Substitutions in an antibody Fv against the scorpion toxin RjAa16

The target is the putative alpha-neurotoxin RjAa16 from Rhopalurus junceus.

Target sequence: KEGYPVDWGNCKYECMSDAYCKDLCVDRKAKSGYCYKLNWFCYCEGLPDDSPIKTNGHCRPGGRRK

Starting heavy and light variable domains, each numbered sequentially: VH: QVQLQESGPGLVKPSETLSLTCTVSGGDFDFSSYRWGWIRQPPGKGLEWIGSINRRGLTFYNPSLKSRVTISVDTSKNQFSLKMNSMTAADTAVYYCARGAYEDDDDNPDPVPRYFDYWGQGTLVTVSS VL: QSALTQPPSVSGAPGQRVAISCTGSSAKIGAGTYFHWYQQLPRTAPKLLIYGNDKRPSGVPDRFSGSQSGTSASLVITGLQPEDEADYFCQSWLSNVNLFVFGTGTKVTVL

The two are predicted to dock like this:
């Protein structure tokens, strides 16, 4: 599957370069990834079906804390 | 609620480096969704975005200033900082730090709205020969 | 030159309606661009007044409203009050170049 990878708060990863997003996406077992230059978030292609991607729900700015 | 406070010298000599720090209190600095920004306003003039940084250290710079600006973050102190090299009289301004937020929803609109929802009180920096 | 142009000043009597335009340069402002507004009271920091074209943060009175059309935006103040005398700035984020731009600013005078 493809989509925007997210952290624990359902927040997308901001980017400035395709290399950063490719590394992020490969670390998540995707085939590829890039920095989408219309919104500047990382987008992954070929992710495992159970990999968390942006879905319904807001990014929670007050999200997880340790 | 979140509060931002600028600190640093109010007087800088020409050709020297401005160094400012913004301290963030009220608990929201941990969130990766914010861009922490620096904006300046010359006396009697409008607002100019200098640059921003997120908590992961990703920087965003105004291209007109990028060659002499460095923004950094210290998440352990809830601080982010501005350094601006080669100051001139034209850089005399009130310098603000501000929290950059965006509206996010299920459909992920493109482009997203990005704005500054909380501002520090500002600090005047005078460049005097 | 700013990508967002505002009239330098507007004025109105107490209780009246004023409108402030924010006109985008067609070369720099794309369709679907969002506009935000800030109020700057004398000798204070800007304060977010309107975001996402037409949304008010908590605590902003409903006499302030915003709208967008094409590459331009408008801030409307109804029931003008003496405390509304301030500078008002529009702002956008230009997604294609990842750049924050502020409008030229408008001074509102209450007569």
């Amino acid at each position: 599957k493809e989509g925007y990878p997210v952290d624990w708060g359902n927040c997308k990863y901001e980017c400035m370069s395709d290399a950063y997003c490719k590394d992020l996406c490969v670390d998540r077992k995707a085939k590829s990834g890039y920095c989408y230059k219309l919104n500047w978030f990382c987008y992954c292609e070929g992710l495992p079906d159970d990999s968390p991607i942006k879905t319904n729900g807001h990014c929670r700015p007050g999200g997880r804390r340790k | 609620q979140v509060q931002l406070q600028e600190s640093g010298p109010g007087l800088v000599k020409p050709s020297e480096t401005l160094s400012l720090t913004c301290t963030v209190s009220g608990g929201d600095f941990d969130f990766s969704s914010y861009r922490w920004g620096w904006i300046r306003q010359p006396p009697g003039k409008g607002l100019e975005w200098i640059g921003s940084i997120n908590r992961r250290g990703l920087t965003f710079y105004n291209p007109s200033l990028k060659s002499r600006v460095t923004i950094s973050v210290d998440t352990s102190k809830n601080q982010f900082s501005l350094k601006m090299n080669s100051m001139t009289a034209a850089d005399t301004a009130v310098y603000y730090c501000a929290r950059g937020a965006y509206e996010d929803d299920d459909d992920n609109p493109d482009p997203v709205p990005r704005y500054f929802d909380y501002w520090g009180q500002g600090t005047l920096v005078t460049v005097s020969s | 030159q700013s990508a967002l142009t505002q009239p330098p000043s507007v004025s109105g009597a107490p209780g009246q309606r004023v409108a402030i335009s924010c006109t985008g340069s067609s070369a720099k402002i794309g369709a679907g661009t969002y506009f935000h507004w800030y109020q700057q009271l004398p000798r204070t920091a800007p304060k977010l007044l309107i975001y996402g074209n037409d949304k008010r943060p908590s605590g902003v009175p409903d006499r302030f409203s915003g709208s967008q059309s094409g590459t331009s935006a408008s801030l409307v103040i109804t029931g003008l009050q003496p405390e509304d005398e301030a500078d008002y700035f529009c702002q956008s984020w230009l997604s294609n170049v990842n750049l924050f731009v502020f409008g030229t600013g408008t001074k509102v005078t209450v007569l």

Nothing here was measured in the lab, and the structures and outcomes alike are computed predictions.

Looking first at heavy Asp106→Ser, in CDR-H3, the predicted binding verdict is favorable. The aspartate rests against target Asn56, whereas the serine only grazes the target from Lys54 to Gly57. Its neighbors rearrange: heavy Asp104 and Asp105 form main-chain hydrogen bonds with target Cys59 and Gly57, though Asp104 gives up its salt bridge to target Lys54. A smaller, uncharged residue in this run of aspartates may let the loop settle backbone to backbone with the toxin. This variant becomes the working design.

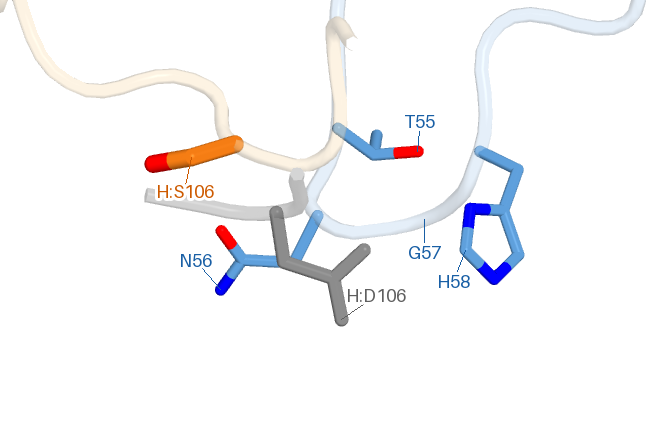
Heavy Asp106→Ser beside target Thr55, Asn56, Gly57 and His58, with the old side chain in gray, the new one in orange and the target's residues in blue. These views use one predicted model apiece and draw its polar contacts as dashes; some don't hold up in repeat predictions, and the text doesn't count them.

The trial of heavy Ser32→Thr/Tyr34→Ile/Asp104→Leu comes out below the working design in predicted binding. The variant cannot be placed on the target with confidence, so only the old contacts are informative. In CDR-H1, Ser32 brushes target Asp7 and Tyr34 lies against target Pro61, while Asp104 in CDR-H3 forms a salt bridge with target Lys12. Leucine cannot pair with a lysine's charge, which makes it a natural suspect, but the three substitutions are not separated. None is kept.

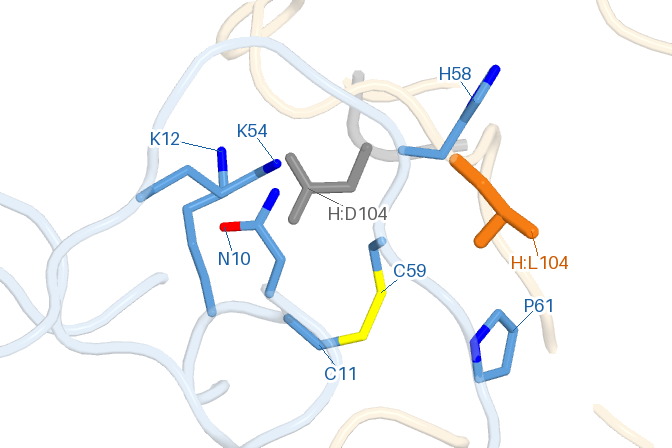
Heavy Asp104→Leu, with the variant laid onto the earlier design's pose, near target Lys12, Lys54, His58 and Cys59.

Where light Asn98→Tyr is made, in CDR-L3, the predicted affinity climbs. The asparagine contacts only target Trp40. The tyrosine keeps that contact, extends to target Met16 and hydrogen-bonds to target Glu14, and elsewhere heavy Arg56 picks up a salt bridge with target Asp7. An aromatic ring probably suits this spot because it can cover the methionine and the tryptophan together. Tyr98 is carried forward.

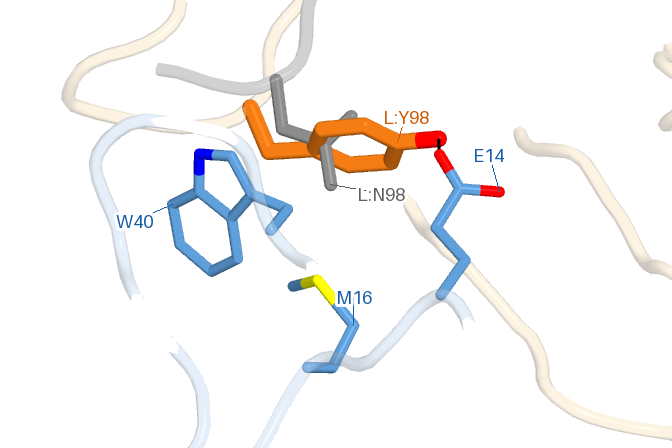
Light Asn98→Tyr with target Glu14, Met16 and Trp40.

For heavy Pro109→Leu/Arg114→Ser together with light Tyr98→His, the computed verdict is unfavorable. In CDR-H3, Leu109 reaches target Tyr4 and Tyr43 as well as the Tyr36 that proline touches, and its backbone hydrogen bond moves from target Asn39 to Tyr36. Ser114 makes no lasting contact, where arginine has a salt bridge to target Glu14 and a hydrogen bond to the Asn39 backbone. Light His98 still lies on target Met16 and Trp40 but lacks the bond to Glu14. The polar losses may outweigh the added packing, though no one substitution can be blamed, and all are dropped.

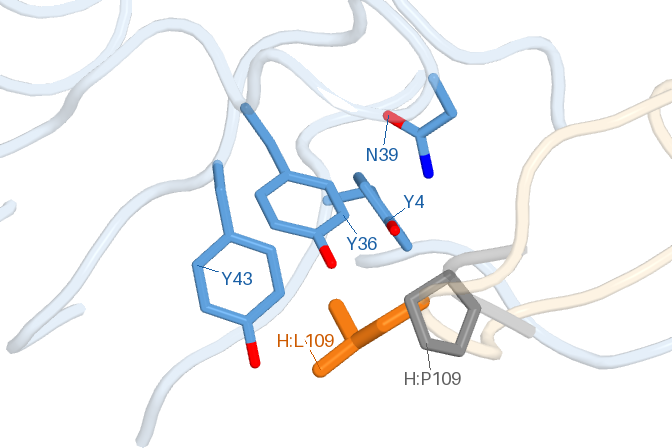
Heavy Pro109→Leu among target Tyr4, Tyr36, Asn39 and Tyr43.

Heavy Pro111→Asn, also in CDR-H3, places below the working design in the predictions. The proline sits against target Leu38, and the asparagine finds no stable partner. Heavy Asp104 also loses its packing and a hydrogen bond at target Lys12. Proline likely serves both as a nonpolar surface for the leucine and as a brace for this long loop, so it stays.

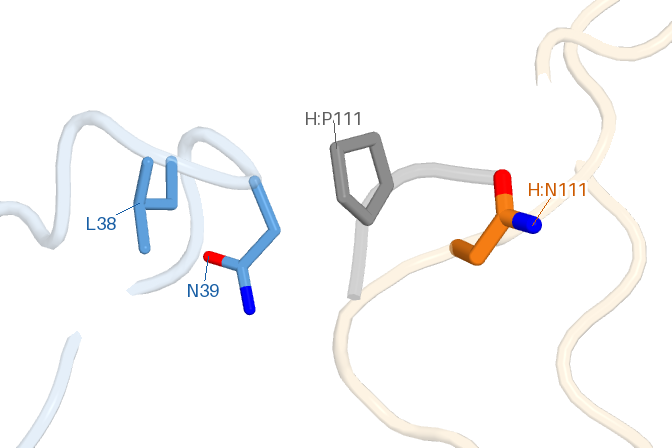
Heavy Pro111→Asn near target Leu38 and Asn39.

With heavy Gly100→Leu/Asn108→Ser and light Asn96→Asp, the modelled affinity rises. Position 100, at the base of CDR-H3, has no consistent target contact as either residue. Ser108 skims target Tyr4 and Lys12 in addition to the Asn39 that asparagine grazes. Light Asp96 stays at the edge of target Trp40 and now approaches target Lys37, a reasonable neighbor for a negative charge. The backbone of heavy Asp107 also gains a hydrogen bond to target Asn56. These faint contacts do not reveal which substitution matters, and all three enter the working design.

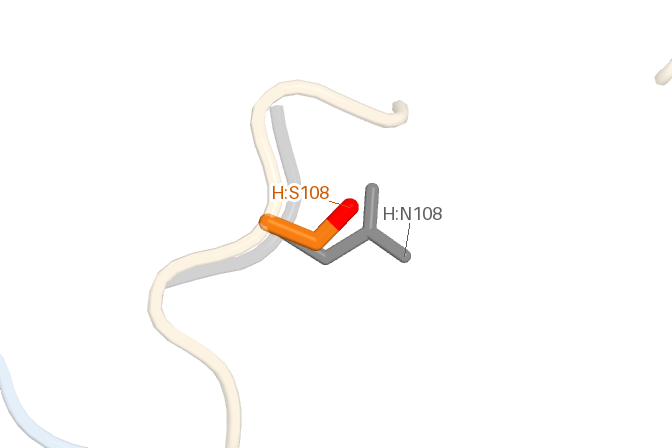
Heavy Asn108→Ser, with no target residue close enough to be drawn.

Looking at light Gly30→Glu, in CDR-L1, the predicted verdict is neutral. Neither residue engages the target, so the new charge has no evident partner. A salt bridge appears between heavy Arg55 and target Asp7, without a clear benefit. The glycine is retained.

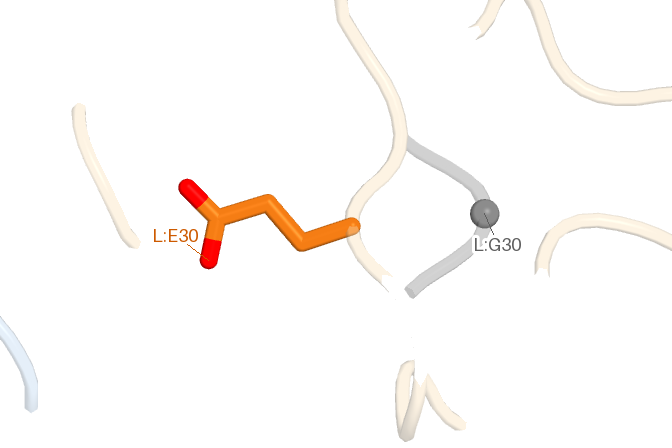
Light Gly30→Glu, with the old binder laid onto the new pose and no target residue close enough to be drawn.

Heavy Tyr34→Phe/Tyr102→Ile lands above the working design in computed binding. Position 34 is by now off the target with either ring. In CDR-H3, Tyr102 presses on target Glu14 and Phe41, which isoleucine only just reaches. Glu14 changes partners, gaining packing from heavy Arg35 and Asn54 while losing the salt bridge from heavy Arg114 and the hydrogen bond from light Tyr98. Less bulk at 102 may let the glutamate settle toward the first two heavy loops, but the contacts do not clearly explain the gain and neither substitution is tested alone. Both are kept.

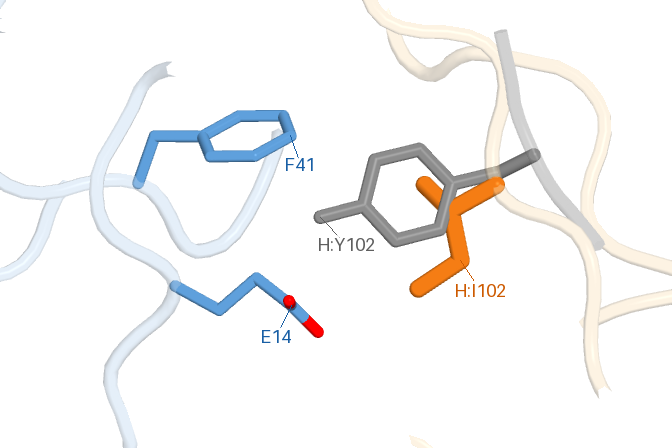
Heavy Tyr102→Ile beside target Glu14 and Phe41.

Where heavy Ser33→Leu/Arg56→Trp is made, the predicted affinity is preserved. In CDR-H1, leucine adds target Gly62 to the serine's contact with Pro61. In CDR-H2, tryptophan stays against target Tyr13 but forfeits the arginine's salt bridge to Asp7 and its hydrogen bond to the Lys12 backbone. Extra nonpolar surface may offset the polar losses, or neither change may count for much. The working design stands.

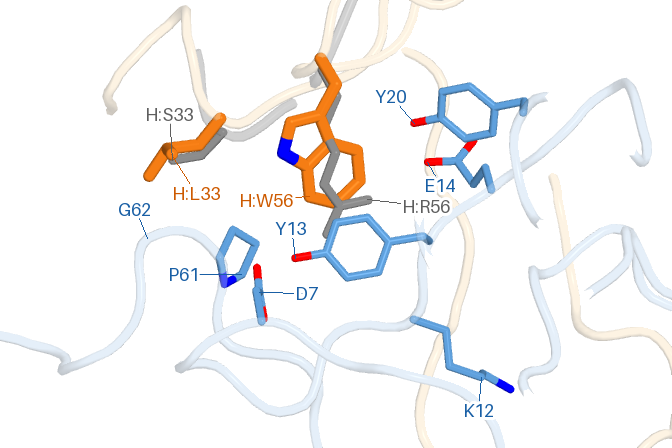
Heavy Arg56→Trp and Ser33→Leu with target Asp7, Lys12, Tyr13, Pro61 and Gly62.

On heavy Ser33→Gln/Val112→Tyr, the modelled verdict is unfavorable. Glutamine, like leucine before it, covers target Pro61 and Gly62. In CDR-H3, Val112 scarcely meets target Phe41, whereas tyrosine packs against both Phe41 and Lys12 and hydrogen-bonds to the lysine. The contacts grow, so they do not account for the decline. A large ring might crowd the lysine that heavy Asp104 pairs with, but that is conjecture and the glutamine could be responsible. Both are discarded.

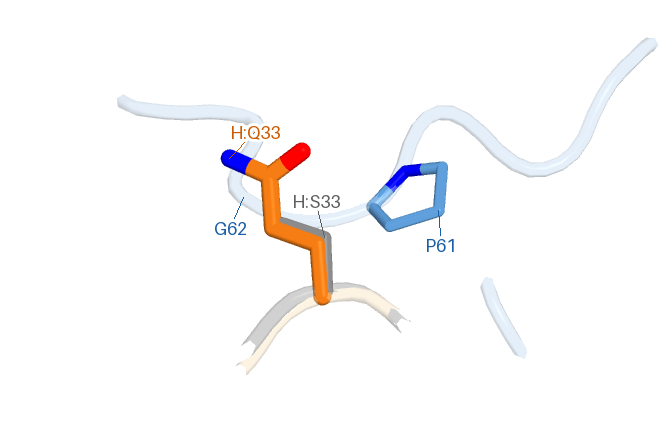
Heavy Ser33→Gln next to target Pro61 and Gly62.

Heavy Asp107→Tyr is predicted to bind on a level with the working design. Both residues lie against target Lys54 and hydrogen-bond through their backbone to target Asn56, and the ring spreads further over Thr55 and Asn56. This part of CDR-H3 seems to rely on its main chain, which either side chain leaves available. Asp107 remains.

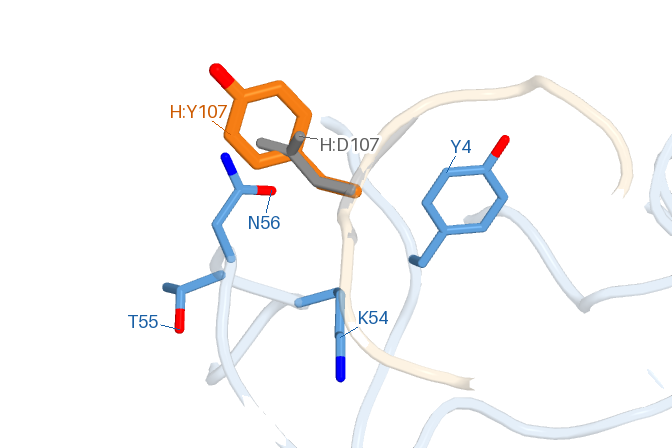
Heavy Asp107→Tyr with target Tyr4, Lys54, Thr55 and Asn56.

With heavy Pro109→Asp, the computed affinity holds about steady. Aspartate keeps the proline's contact with target Tyr36 and its backbone hydrogen bond to Asn39, and adds a hydrogen bond to target Tyr4. Unlike Pro111, this proline appears replaceable, perhaps as long as the bond to Asn39 survives, which it does not in the earlier leucine variant. The substitution is not adopted.

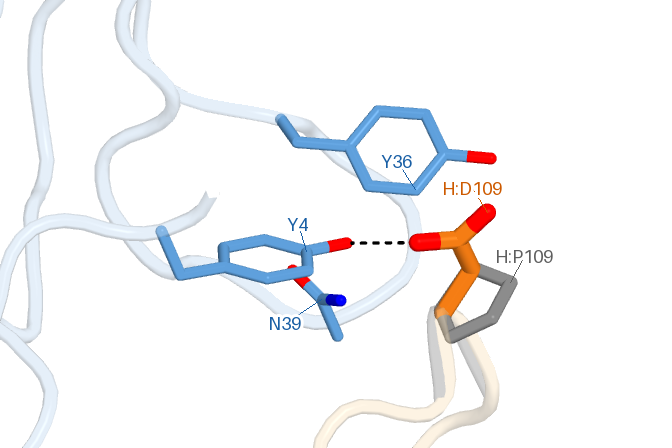
Heavy Pro109→Asp with target Tyr4, Tyr36 and Asn39.

Looking at heavy Phe60→Ile, in CDR-H2, the predicted verdict is neutral. Phenylalanine covers target Cys15 and Met16, and isoleucine only Met16, but nearby heavy Leu58 gains contacts with target Glu14 and Met16. The two nonpolar side chains apparently share the job of covering this patch. The working design keeps Phe60.

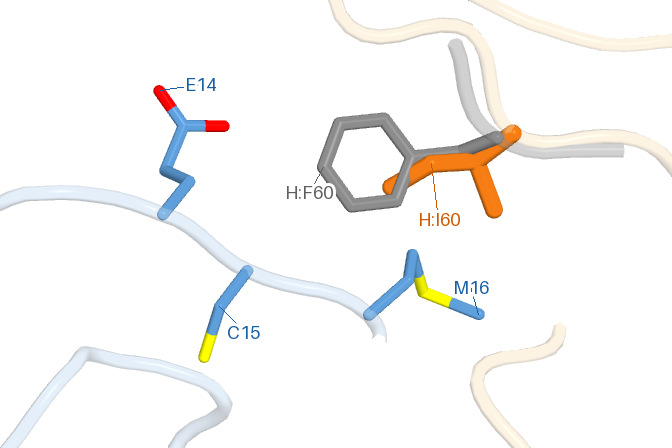
Heavy Phe60→Ile beside target Glu14, Cys15 and Met16.

Heavy Arg114→Leu falls far below the working design in predicted binding. The arginine, near the end of CDR-H3, hydrogen-bonds to the backbone of target Asn39. Leucine packs against Asn39 and Trp40 instead, and the binder shifts on the target, losing the hydrogen bonds from heavy Asp105 to target Gly57 and from heavy Ser106 to target Lys12 while making some new contacts. Since the arginine's salt bridge to Glu14 is already gone, its likely role is to fix the loop's position through Asn39. Neither leucine nor the serine tried earlier makes that bond. Arg114 stays.

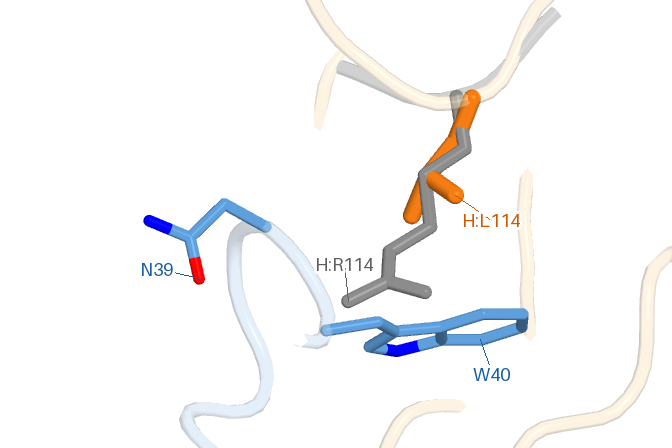
Heavy Arg114→Leu near target Asn39 and Trp40, with the old binder laid onto the new pose.

Where heavy Asp105→Val is made, the expected affinity is essentially unchanged. Valine loses the aspartate's hydrogen bond and packing with target His58 but keeps the main-chain bond to target Gly57. As at position 107, the backbone seems to matter more than the side chain. The valine is not taken up.

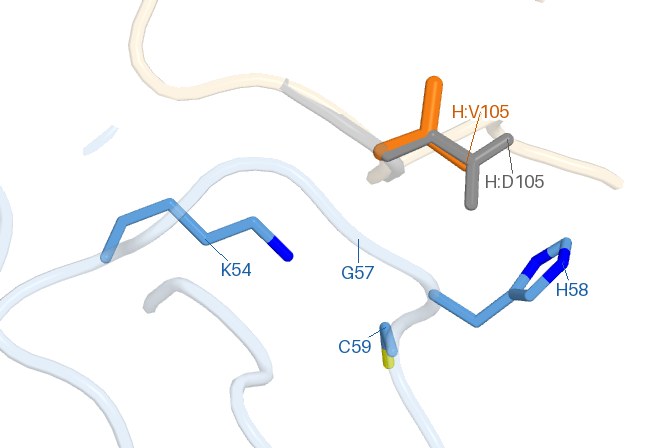
Heavy Asp105→Val with target Lys54, Gly57, His58 and Cys59.

The best design overall carries heavy Tyr34→Phe/Gly100→Leu/Tyr102→Ile/Asp106→Ser/Asn108→Ser and light Asn96→Asp/Asn98→Tyr. It is predicted to bind far better than the starting design, with a confidently modelled interface.

Its sequence: VH: QVQLQESGPGLVKPSETLSLTCTVSGGDFDFSSFRWGWIRQPPGKGLEWIGSINRRGLTFYNPSLKSRVTISVDTSKNQFSLKMNSMTAADTAVYYCARLAIEDDSDSPDPVPRYFDYWGQGTLVTVSS VL: QSALTQPPSVSGAPGQRVAISCTGSSAKIGAGTYFHWYQQLPRTAPKLLIYGNDKRPSGVPDRFSGSQSGTSASLVITGLQPEDEADYFCQSWLSDVYLFVFGTGTKVTVL

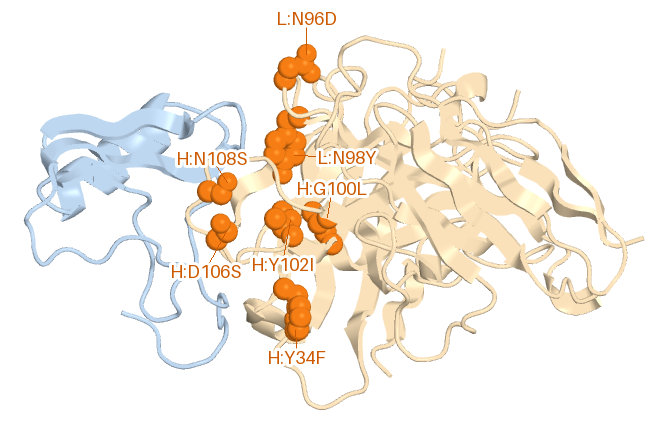
The whole final complex, with the target in pale blue, the binder in pale orange and the side chains that differ from the start as orange spheres.

Against this toxin, the predictions favor a CDR-H3 that runs backbone to backbone with the target between Asn56 and Cys59 and is also held at Leu38 and Asn39. The best-supported choices are arginine at heavy 114 for the Asn39 backbone, proline at heavy 111 against Leu38, a small neutral serine at heavy 106, and tyrosine at light 98 across target Met16 and Trp40. Heavy Asp104, paired with target Lys12 and Lys54, looks worth keeping, although it is never changed alone. Heavy Arg35 supplies the countercharge for target Glu14, and nonpolar residues at heavy 58 and 60 cover target Cys15 and Met16. Heavy 105, 107 and 109 accept quite different side chains when their backbone bonds persist. What the predictions discourage is trading the arginine's hydrogen bond for nonpolar packing, putting a flexible polar residue in place of Pro111, or adding bulk simply because it touches more of the target.